# Substitutions in a minibinder against a cupin domain protein

The target is an (S)-ureidoglycine aminohydrolase cupin domain-containing protein from Betaproteobacteria.

Target sequence: MGIRIIKQSEDLQGLEAQGPVGRPLGEPVAQMCGVDVALAGAGSNDCGIWECTPGRFRRQIDNAEVMHILSGACTFTPEGGEPLQIAAGDTLFFPSHTVGVWEISETLRKVYVVFALR

Starting binder sequence: NDHNPDGGETEEERRRRQKREIKQEILRTMLKVEPDMKKMIAMMESEDGFKKELEQLLKNLKMLIELAKKQ

The two are predicted to dock like this:
Amino acid sequence: MGIRIIKQSEDLQGLEAQGPVGRPLGEPVAQMCGVDVALAGAGSNDCGIWECTPGRFRRQIDNAEVMHILSGACTFTPEGGEPLQIAAGDTLFFPSHTVGVWEISETLRKVYVVFALR
Amino acid sequence: NDHNPDGGETEEERRRRQKREIKQEILRTMLKVEPDMKKMIAMMESEDGFKKELEQLLKNLKMLIELAKKQ
């Protein structure tokens, strides 16, 4: 007879499941959740929180984006470039039309700000 | 009085709290990022094509910060 406890994290709650990444590279298949924050008057610009479980996947970032990593760890390898080691506390500035491979080793959570129109 | 039999948070109160906490975390983060972003842009070469994108993104970030404070 075993008593099992699922402890509530002090982590942010209320993120919505968004399913698997679109272009997984093997297993495990990373799973996404997050939320876009609706700010009246924001126009086409987006901000929000995104979370992704471990896995390798290809991803395209069409618009310039600022990301701040709240928790987790990953590597991002831009096409034709060197792997970037990424951890909690890092701030990342992505140019528009960035393509590469994410390898998430610890569930990654970020705040993002996107310039949706050029 | 709340309607939760356990004396805890109702479902509606939980959703409202979660939404508020998410907005607070985003605002806190944007406020942390803004000064570092300004410093980085100031150090970039004027011919760097990414500099213009970052300048526009900083303007968007500042607008989003002000909007988040109001909500």
């Amino acid at each position: 007879m075993g008593i099992r406890i699922i402890k509530q994290s002090e982590d942010l709650q209320g993120l919505e499941a968004q399913g698997p990444v679109g272009r997984p590279l093997g297993e495990p298949v990373a799973q996404m959740c997050g939320v876009d924050v609706a700010l009246a008057g924001a126009g086409s610009n987006d901000c929000g929180i995104w979370e992704c479980t471990p896995g390798r996947f290809r991803r395209q970032i069409d618009n310039a984006e600022v990301m701040h990593i709240l928790s987790g760890a990953c590597t991002f390898t831009p096409e034709g470039g060197e792997p970037l080691q990424i951890a909690a506390g890092d701030t990342l500035f992505f140019p528009s039309h960035t393509v590469g491979v994410w390898e998430i080793s610890e569930t990654l959570r970020k705040v993002y700000v996107v310039f949706a129109l050029r | 009085n709340d309607h939760n039999p356990d004396g805890g948070e109702t479902e509606e109160e939980r959703r409202r709290r979660q939404k508020r906490e998410i907005k607070q975390e985003i605002l806190r983060t944007m406020l942390k990022v803004e000064p570092d972003m300004k410093k980085m842009i100031a150090m970039m070469e004027s011919e760097d094509g990414f500099k213009k994108e970052l300048e526009q993104l900083l303007k968007n970030l500042k607008m989003l910060i002000e909007l988040a404070k109001k909500q």

All structures and binding changes described here are computed predictions, not measurements.

## Trial 1: K23L/M37R

K23L/M37R is predicted to diminish binding sharply compared with the starting design, our first reference. In the binder's first helix, Lys23 rests against target Val37, while Met37 meets target Val66 and Phe93. The variant cannot be placed reliably on the target, so its contacts are unknown. Putting a charged arginine against a hydrophobic patch is a plausible cause, though either substitution could contribute.

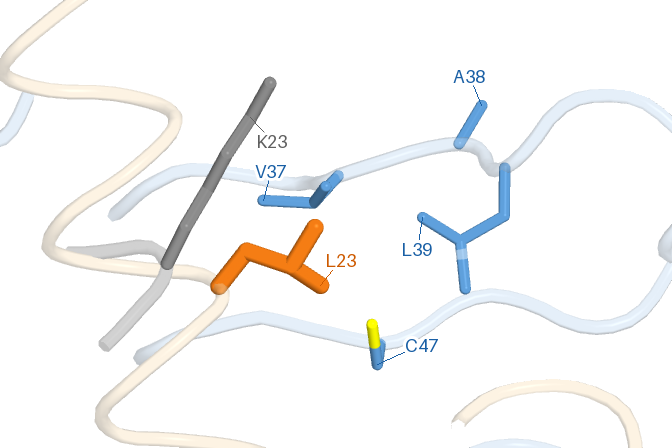
K23L near target Val37 and Leu39, with the old side chain in gray, the new one in orange and target residues in blue. Dashes in these pictures mark polar contacts in a single prediction; the description keeps to bonds found in a majority of the models.

## Trial 2: E21Y/I22L

E21Y/I22L, also made on the starting design, is expected to hurt badly. Binder Glu21 only grazes target Leu12, but its neighbor Ile22 nestles among target Leu12, Gly14, Val35 and Ile49. Again, no trustworthy bound arrangement emerges. Leucine branches differently from isoleucine and may fit this site poorly, but its effect cannot be separated from that of the bulky tyrosine.

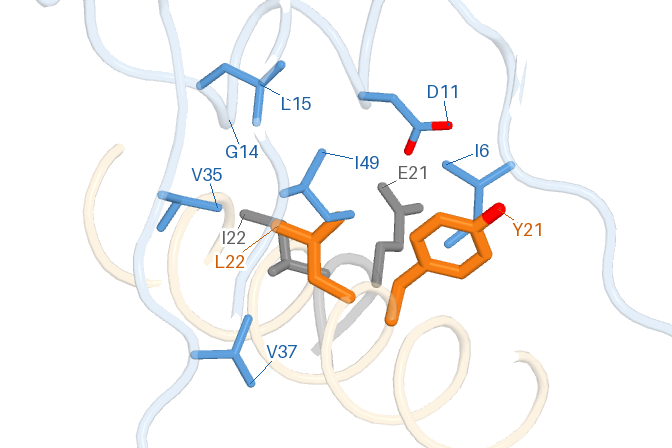
I22L and E21Y with nearby target residues, including Gly14, Val35 and Ile49.

## Trial 3: K32H/V33M

K32H/V33M is predicted to boost binding greatly, and the pair becomes part of the reference. In the first helix, Lys32 brushes target His68, whereas His32 has no lasting contact. Binder Val33 touches target His68 and Thr91; the longer Met33 lies against target Val66, Met67 and His68. Binder Asp36 also gains a hydrogen bond to target Thr91. Flexible methionine reaching along the target strand is a likely explanation, although it is not tested alone.

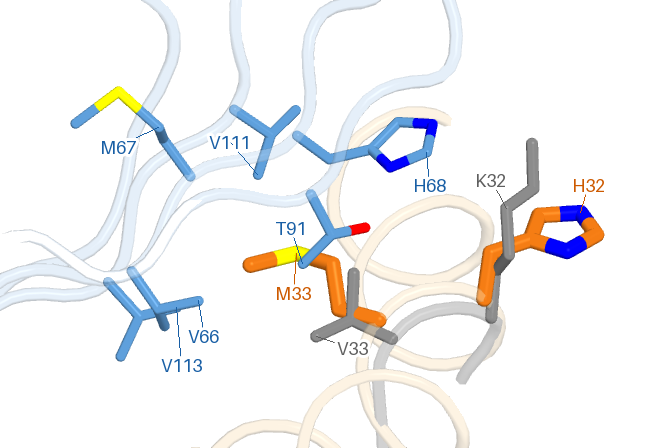
V33M and K32H beside target Val66, Met67, His68 and Thr91.

## Trial 4: E53N

E53N is computed to be strongly unfavorable. Glu53, in the binder's second helix, touches target Ala64 and Phe93 and hydrogen-bonds to the backbone and side chain of target Ser96. The shorter asparagine keeps no consistent contact, and binder Leu57 loses target Ala64 and Glu65. This suggests that the position needs a side chain able to stay against the target. The reference keeps Glu53.

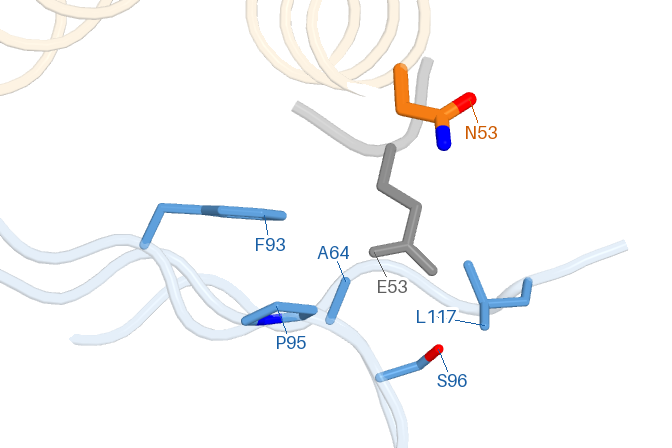
E53N with target Ala64, Phe93, Pro95, Ser96 and Leu117.

## Trial 5: E25W/L54F

With E25W/L54F, the computed result is highly unfavorable, and both are dropped. In the first helix, Trp25 retains Glu25's contacts with target Ile49 and Leu70 and adds target Gln8. In the second, Phe54 meets target Phe93 just as leucine does. Other contacts shift, with binder Gln18 leaving target Gly14 and binder Thr29 leaving target Leu70. One or both rings may be nudging the helices out of position.

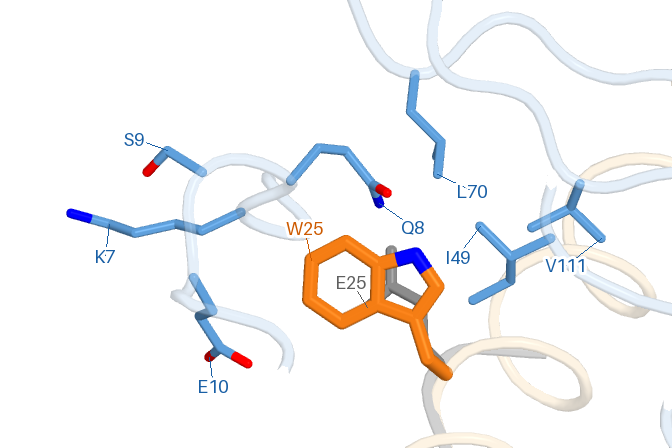
E25W among target residues including Gln8, Ile49 and Leu70.

## Trial 6: D36Q

D36Q is expected to leave affinity about where it is, so Asp36 stays. In the first helix, glutamine still touches target Thr91 but gives up aspartate's hydrogen bond to it, while binder His32 picks up target His68. That hydrogen bond may be worth little, as is common when water can satisfy the same groups.

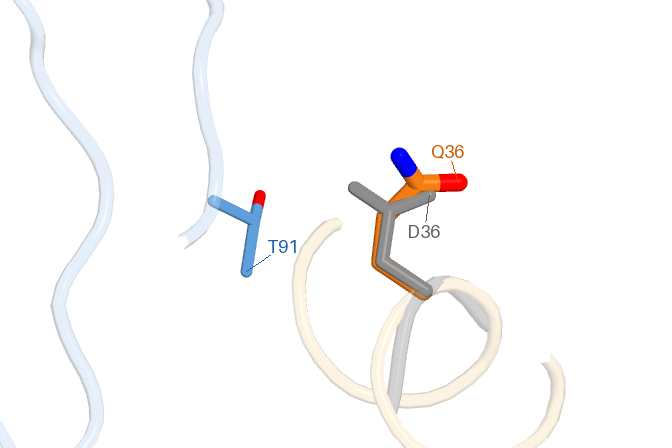
D36Q next to target Thr91.

## Trial 7: I26V

I26V is expected to enhance affinity and is carried forward. Binder Ile26 faces the target's strands at Val37, Gly48, Ile49 and Val111. Valine, one carbon smaller, keeps these and adds target Cys47. Binder Ile22 also gains target Ile49, and binder Met30 gains target Cys47. Trimming the side chain seems to let the first helix settle more snugly, so a smaller residue ends up supporting broader packing.

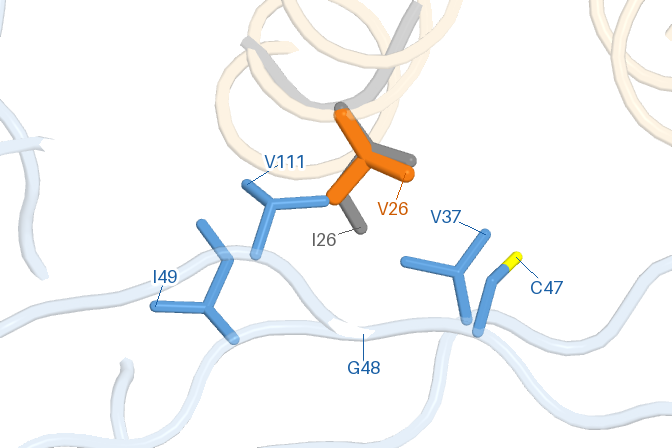
I26V against target Val37, Cys47, Gly48, Ile49 and Val111.

## Trial 8: M37W/N60L

M37W/N60L is predicted to diminish binding severely, leaving the reference unchanged. Trp37 keeps methionine's contact with target Val66 and extends to target Phe115. In the second helix, Leu60 also meets Phe115, abandoning Asn60's hydrogen bond to target Asn45. Binder Met40 and Phe50 lose contacts too. Crowding by tryptophan, loss of the polar pairing, or both could be responsible.

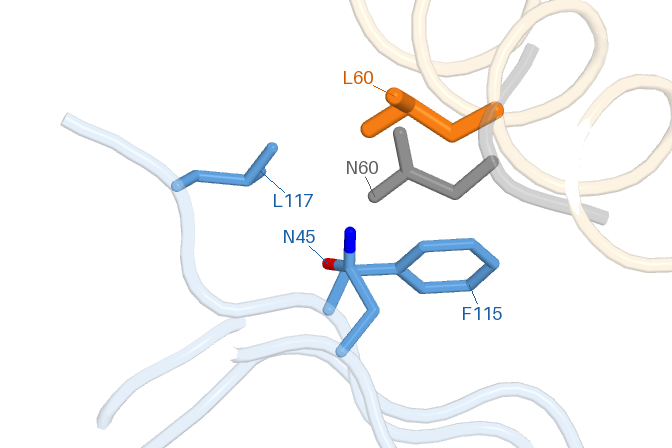
N60L with target Asn45, Phe115 and Leu117.

## Trial 9: H32K/L57M

H32K/L57M is computed to be favorable, making this variant the reference. The restored Lys32 only skims target His68. In the second helix, Met57 keeps leucine's contacts with target Ala64, Glu65 and Phe115, and trades target Val66 and Phe93 for Leu117. Meanwhile, binder Met33 gains target Val111 and Val113. An unbranched chain at position 57 may ease packing between the helices and the target, though lysine could share the credit.

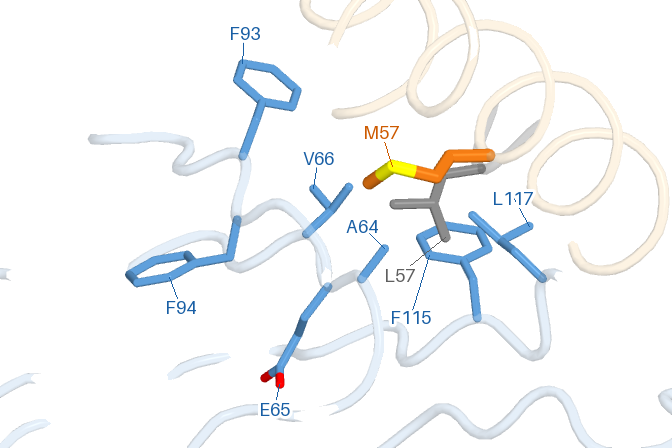
L57M amid target residues including Ala64, Glu65, Phe115 and Leu117.

## Trial 10: E25L/M37I

For E25L/M37I, predicted binding hardly moves, and neither is kept. Binder Leu25 touches target Leu12, Ile49 and Leu70, as glutamate does, and binder Ile37 takes over methionine's contacts with target Val66 and Phe93. The carbon stem of glutamate may already supply the useful packing, while isoleucine appears to be an adequate hydrophobic stand-in for methionine.

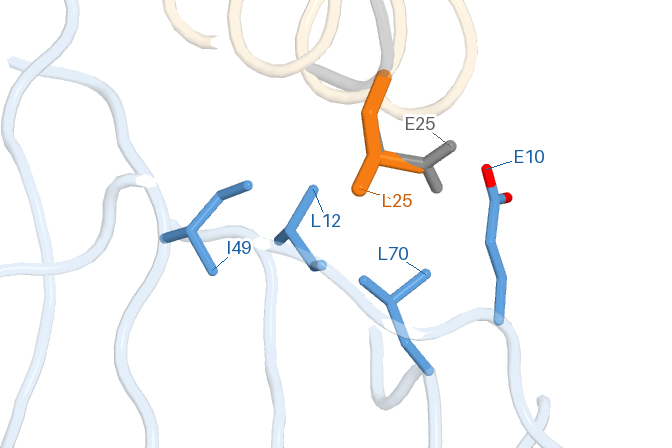
E25L near target Glu10, Leu12, Ile49 and Leu70.

## Trial 11: E25Q/E53R

E25Q/E53R is computed to be roughly neutral, so the reference stands. Binder Gln25 preserves the contacts with target Leu12, Ile49 and Leu70. Binder Arg53 loses target Ala64 and the hydrogen bonds to Ser96, but holds on to target Leu117, which Glu53 also touches in this reference. Neither the negative charge nor those bonds appear essential here. Unlike asparagine, arginine still reaches the target.

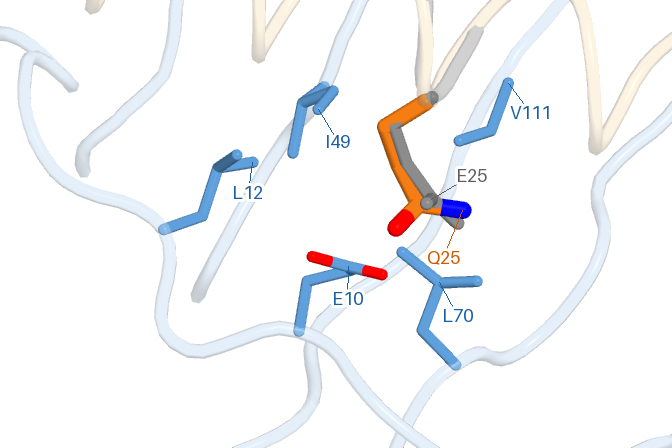
E25Q alongside target Leu12, Ile49, Leu70 and Val111.

## Trial 12: E25F

E25F is expected neither to help nor to hurt, and is not adopted. The ring retains target Leu12 and Leu70, loses Ile49, and adds target Ser9 and Val111. Binder position 25 evidently has room for an aromatic group, but the extra hydrophobic surface brings no predicted benefit.

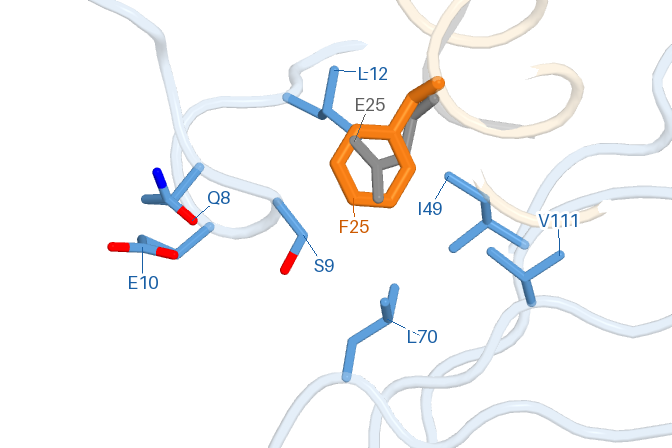
E25F with target residues including Ser9, Leu12, Leu70 and Val111.

## Trial 13: I22W/E53F

I22W/E53F is expected to reduce affinity steeply. Binder Trp22 keeps target Gly14, Val35 and Ile49, adds Leu15, and hydrogen-bonds to the backbone of target Gln13. Binder Phe53 stays against target Ala64 and Leu117 but cannot bond to Ser96. Elsewhere, binder Gln18, Met30 and Phe50 lose target Gly14, Cys47 and Phe94, respectively. The large rings may be accommodated at the expense of the wider fit, and both are discarded.

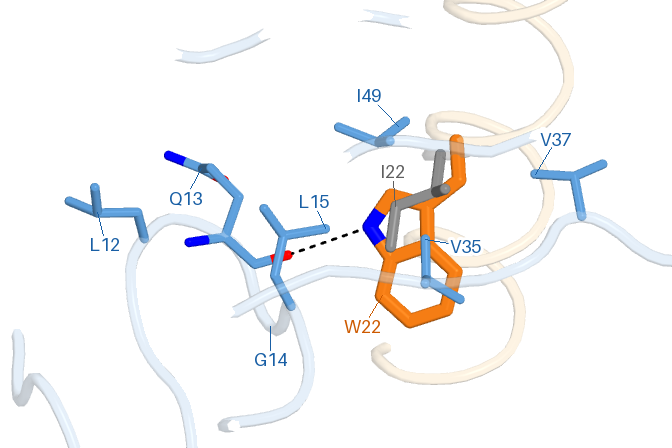
I22W beside target Gln13, Gly14, Leu15, Val35 and Ile49.

## Trial 14: E53F/M57H

E53F/M57H is predicted to diminish binding and is set aside. Of glutamate's target partners, Phe53 retains only Ala64. Binder His57 keeps target Ala64 and Phe115 but loses Glu65 and Leu117, and the hydrogen bond from binder Asn60 to target Asn45 disappears. Rigid rings may follow these target loops less well than flexible chains. Phe53 also appears in the previous trial, but neither pairing isolates its effect.

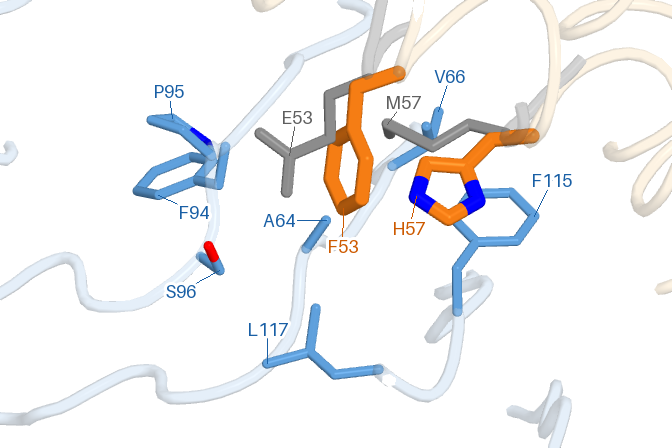
M57H and E53F near target Ala64, Ser96, Phe115 and Leu117.

## Trial 15: M37F/E53L

M37F/E53L makes little difference to computed binding, and the reference holds. Binder Phe37 keeps target Val66 and Phe93 and adds Phe115. Binder Leu53 gives up the hydrogen bonds to target Ser96 but lies against target Ala64, Pro95 and Leu117. Nonpolar packing may replace the polar interaction, or the substitutions may offset each other.

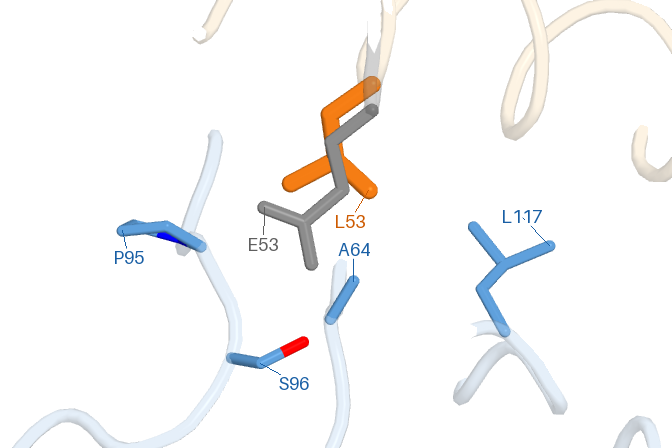
E53L with target Ala64, Pro95, Ser96 and Leu117.

## Trial 16: K23E

K23E is predicted to leave binding essentially unchanged, so Lys23 remains. Either side chain leans on target Val37, while the binder's terminal Gln71 gains a hydrogen bond to the backbone of target Ala38. Tolerance of a charge reversal suggests that this contact uses the side chain's carbon stem more than its tip.

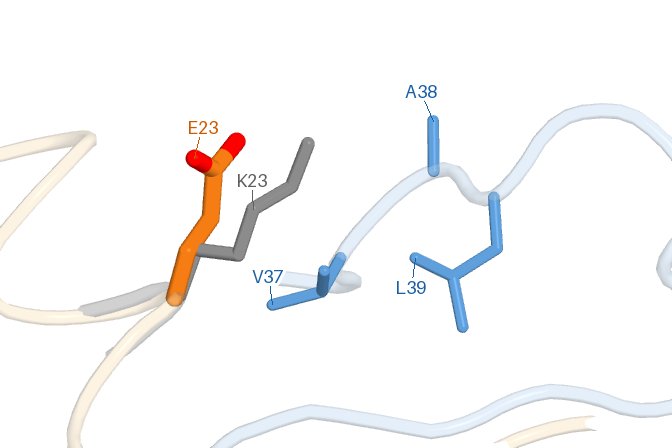
K23E next to target Val37, Ala38 and Leu39.

## Trial 17: K23F/Q71E

K23F/Q71E is expected to have no appreciable effect on affinity and is not retained. Binder Phe23 still meets target Val37. At the binder's tail, Glu71 keeps target Leu39 but loses glutamine's contact and backbone hydrogen bond with target Ala40. The tolerance of position 23 points toward Arg37 as the trouble in the first trial, although that comparison uses a different reference.

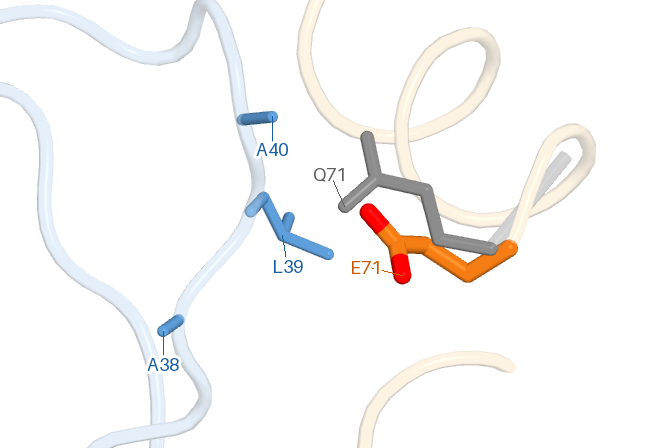
Q71E beside target Ala38, Leu39 and Ala40.

## The final design: I26V/V33M/L57M

The best design is the reference from trial 9: NDHNPDGGETEEERRRRQKREIKQEVLRTMLKMEPDMKKMIAMMESEDGFKKELEQMLKNLKMLIELAKKQ

Together, its substitutions are predicted to boost binding greatly over the start, and its interface is modelled with confidence.

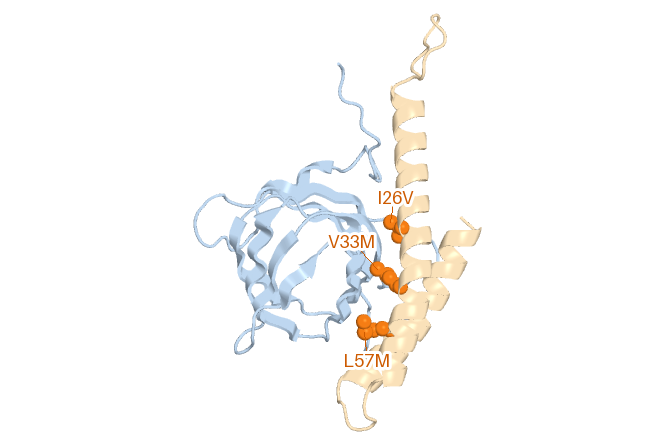
The whole final complex, with the target in pale blue, the binder in pale orange and the I26V, V33M and L57M side chains as orange spheres.

## What this target wants from a binder

The predictions favor a closely fitted hydrophobic face on the first helix. Binder Ile22 sits by target Val35 and Ile49, compact Val26 lies over target Cys47 and Gly48, and flexible Met33 stretches along target Val66 to His68. Of these, only valine's benefit is isolated by a single substitution. Binder position 37, facing target Val66 and Phe93, accepts methionine, isoleucine or phenylalanine.

On the second helix, the favored design has Phe50 and Leu54 against target Phe93, flexible Met57 by target Ala64, Phe115 and Leu117, and polar Asn60 bonded to target Asn45. Binder position 53 seems to need sustained contact more than a particular charge: glutamate, arginine and leucine all appear in comparable designs. Binder positions 23 and 25 tolerate varied chemistry without predicted gain.

The predictions argue against asparagine at binder position 53. With less certainty, because the substitutions come in pairs, they also disfavor replacing Ile22 or Asn60, arginine at 37, tryptophan at 25 or 37, and rings at 53, 54 or 57. Overall, they favor side chains that let both helices sit close to the target over added bulk.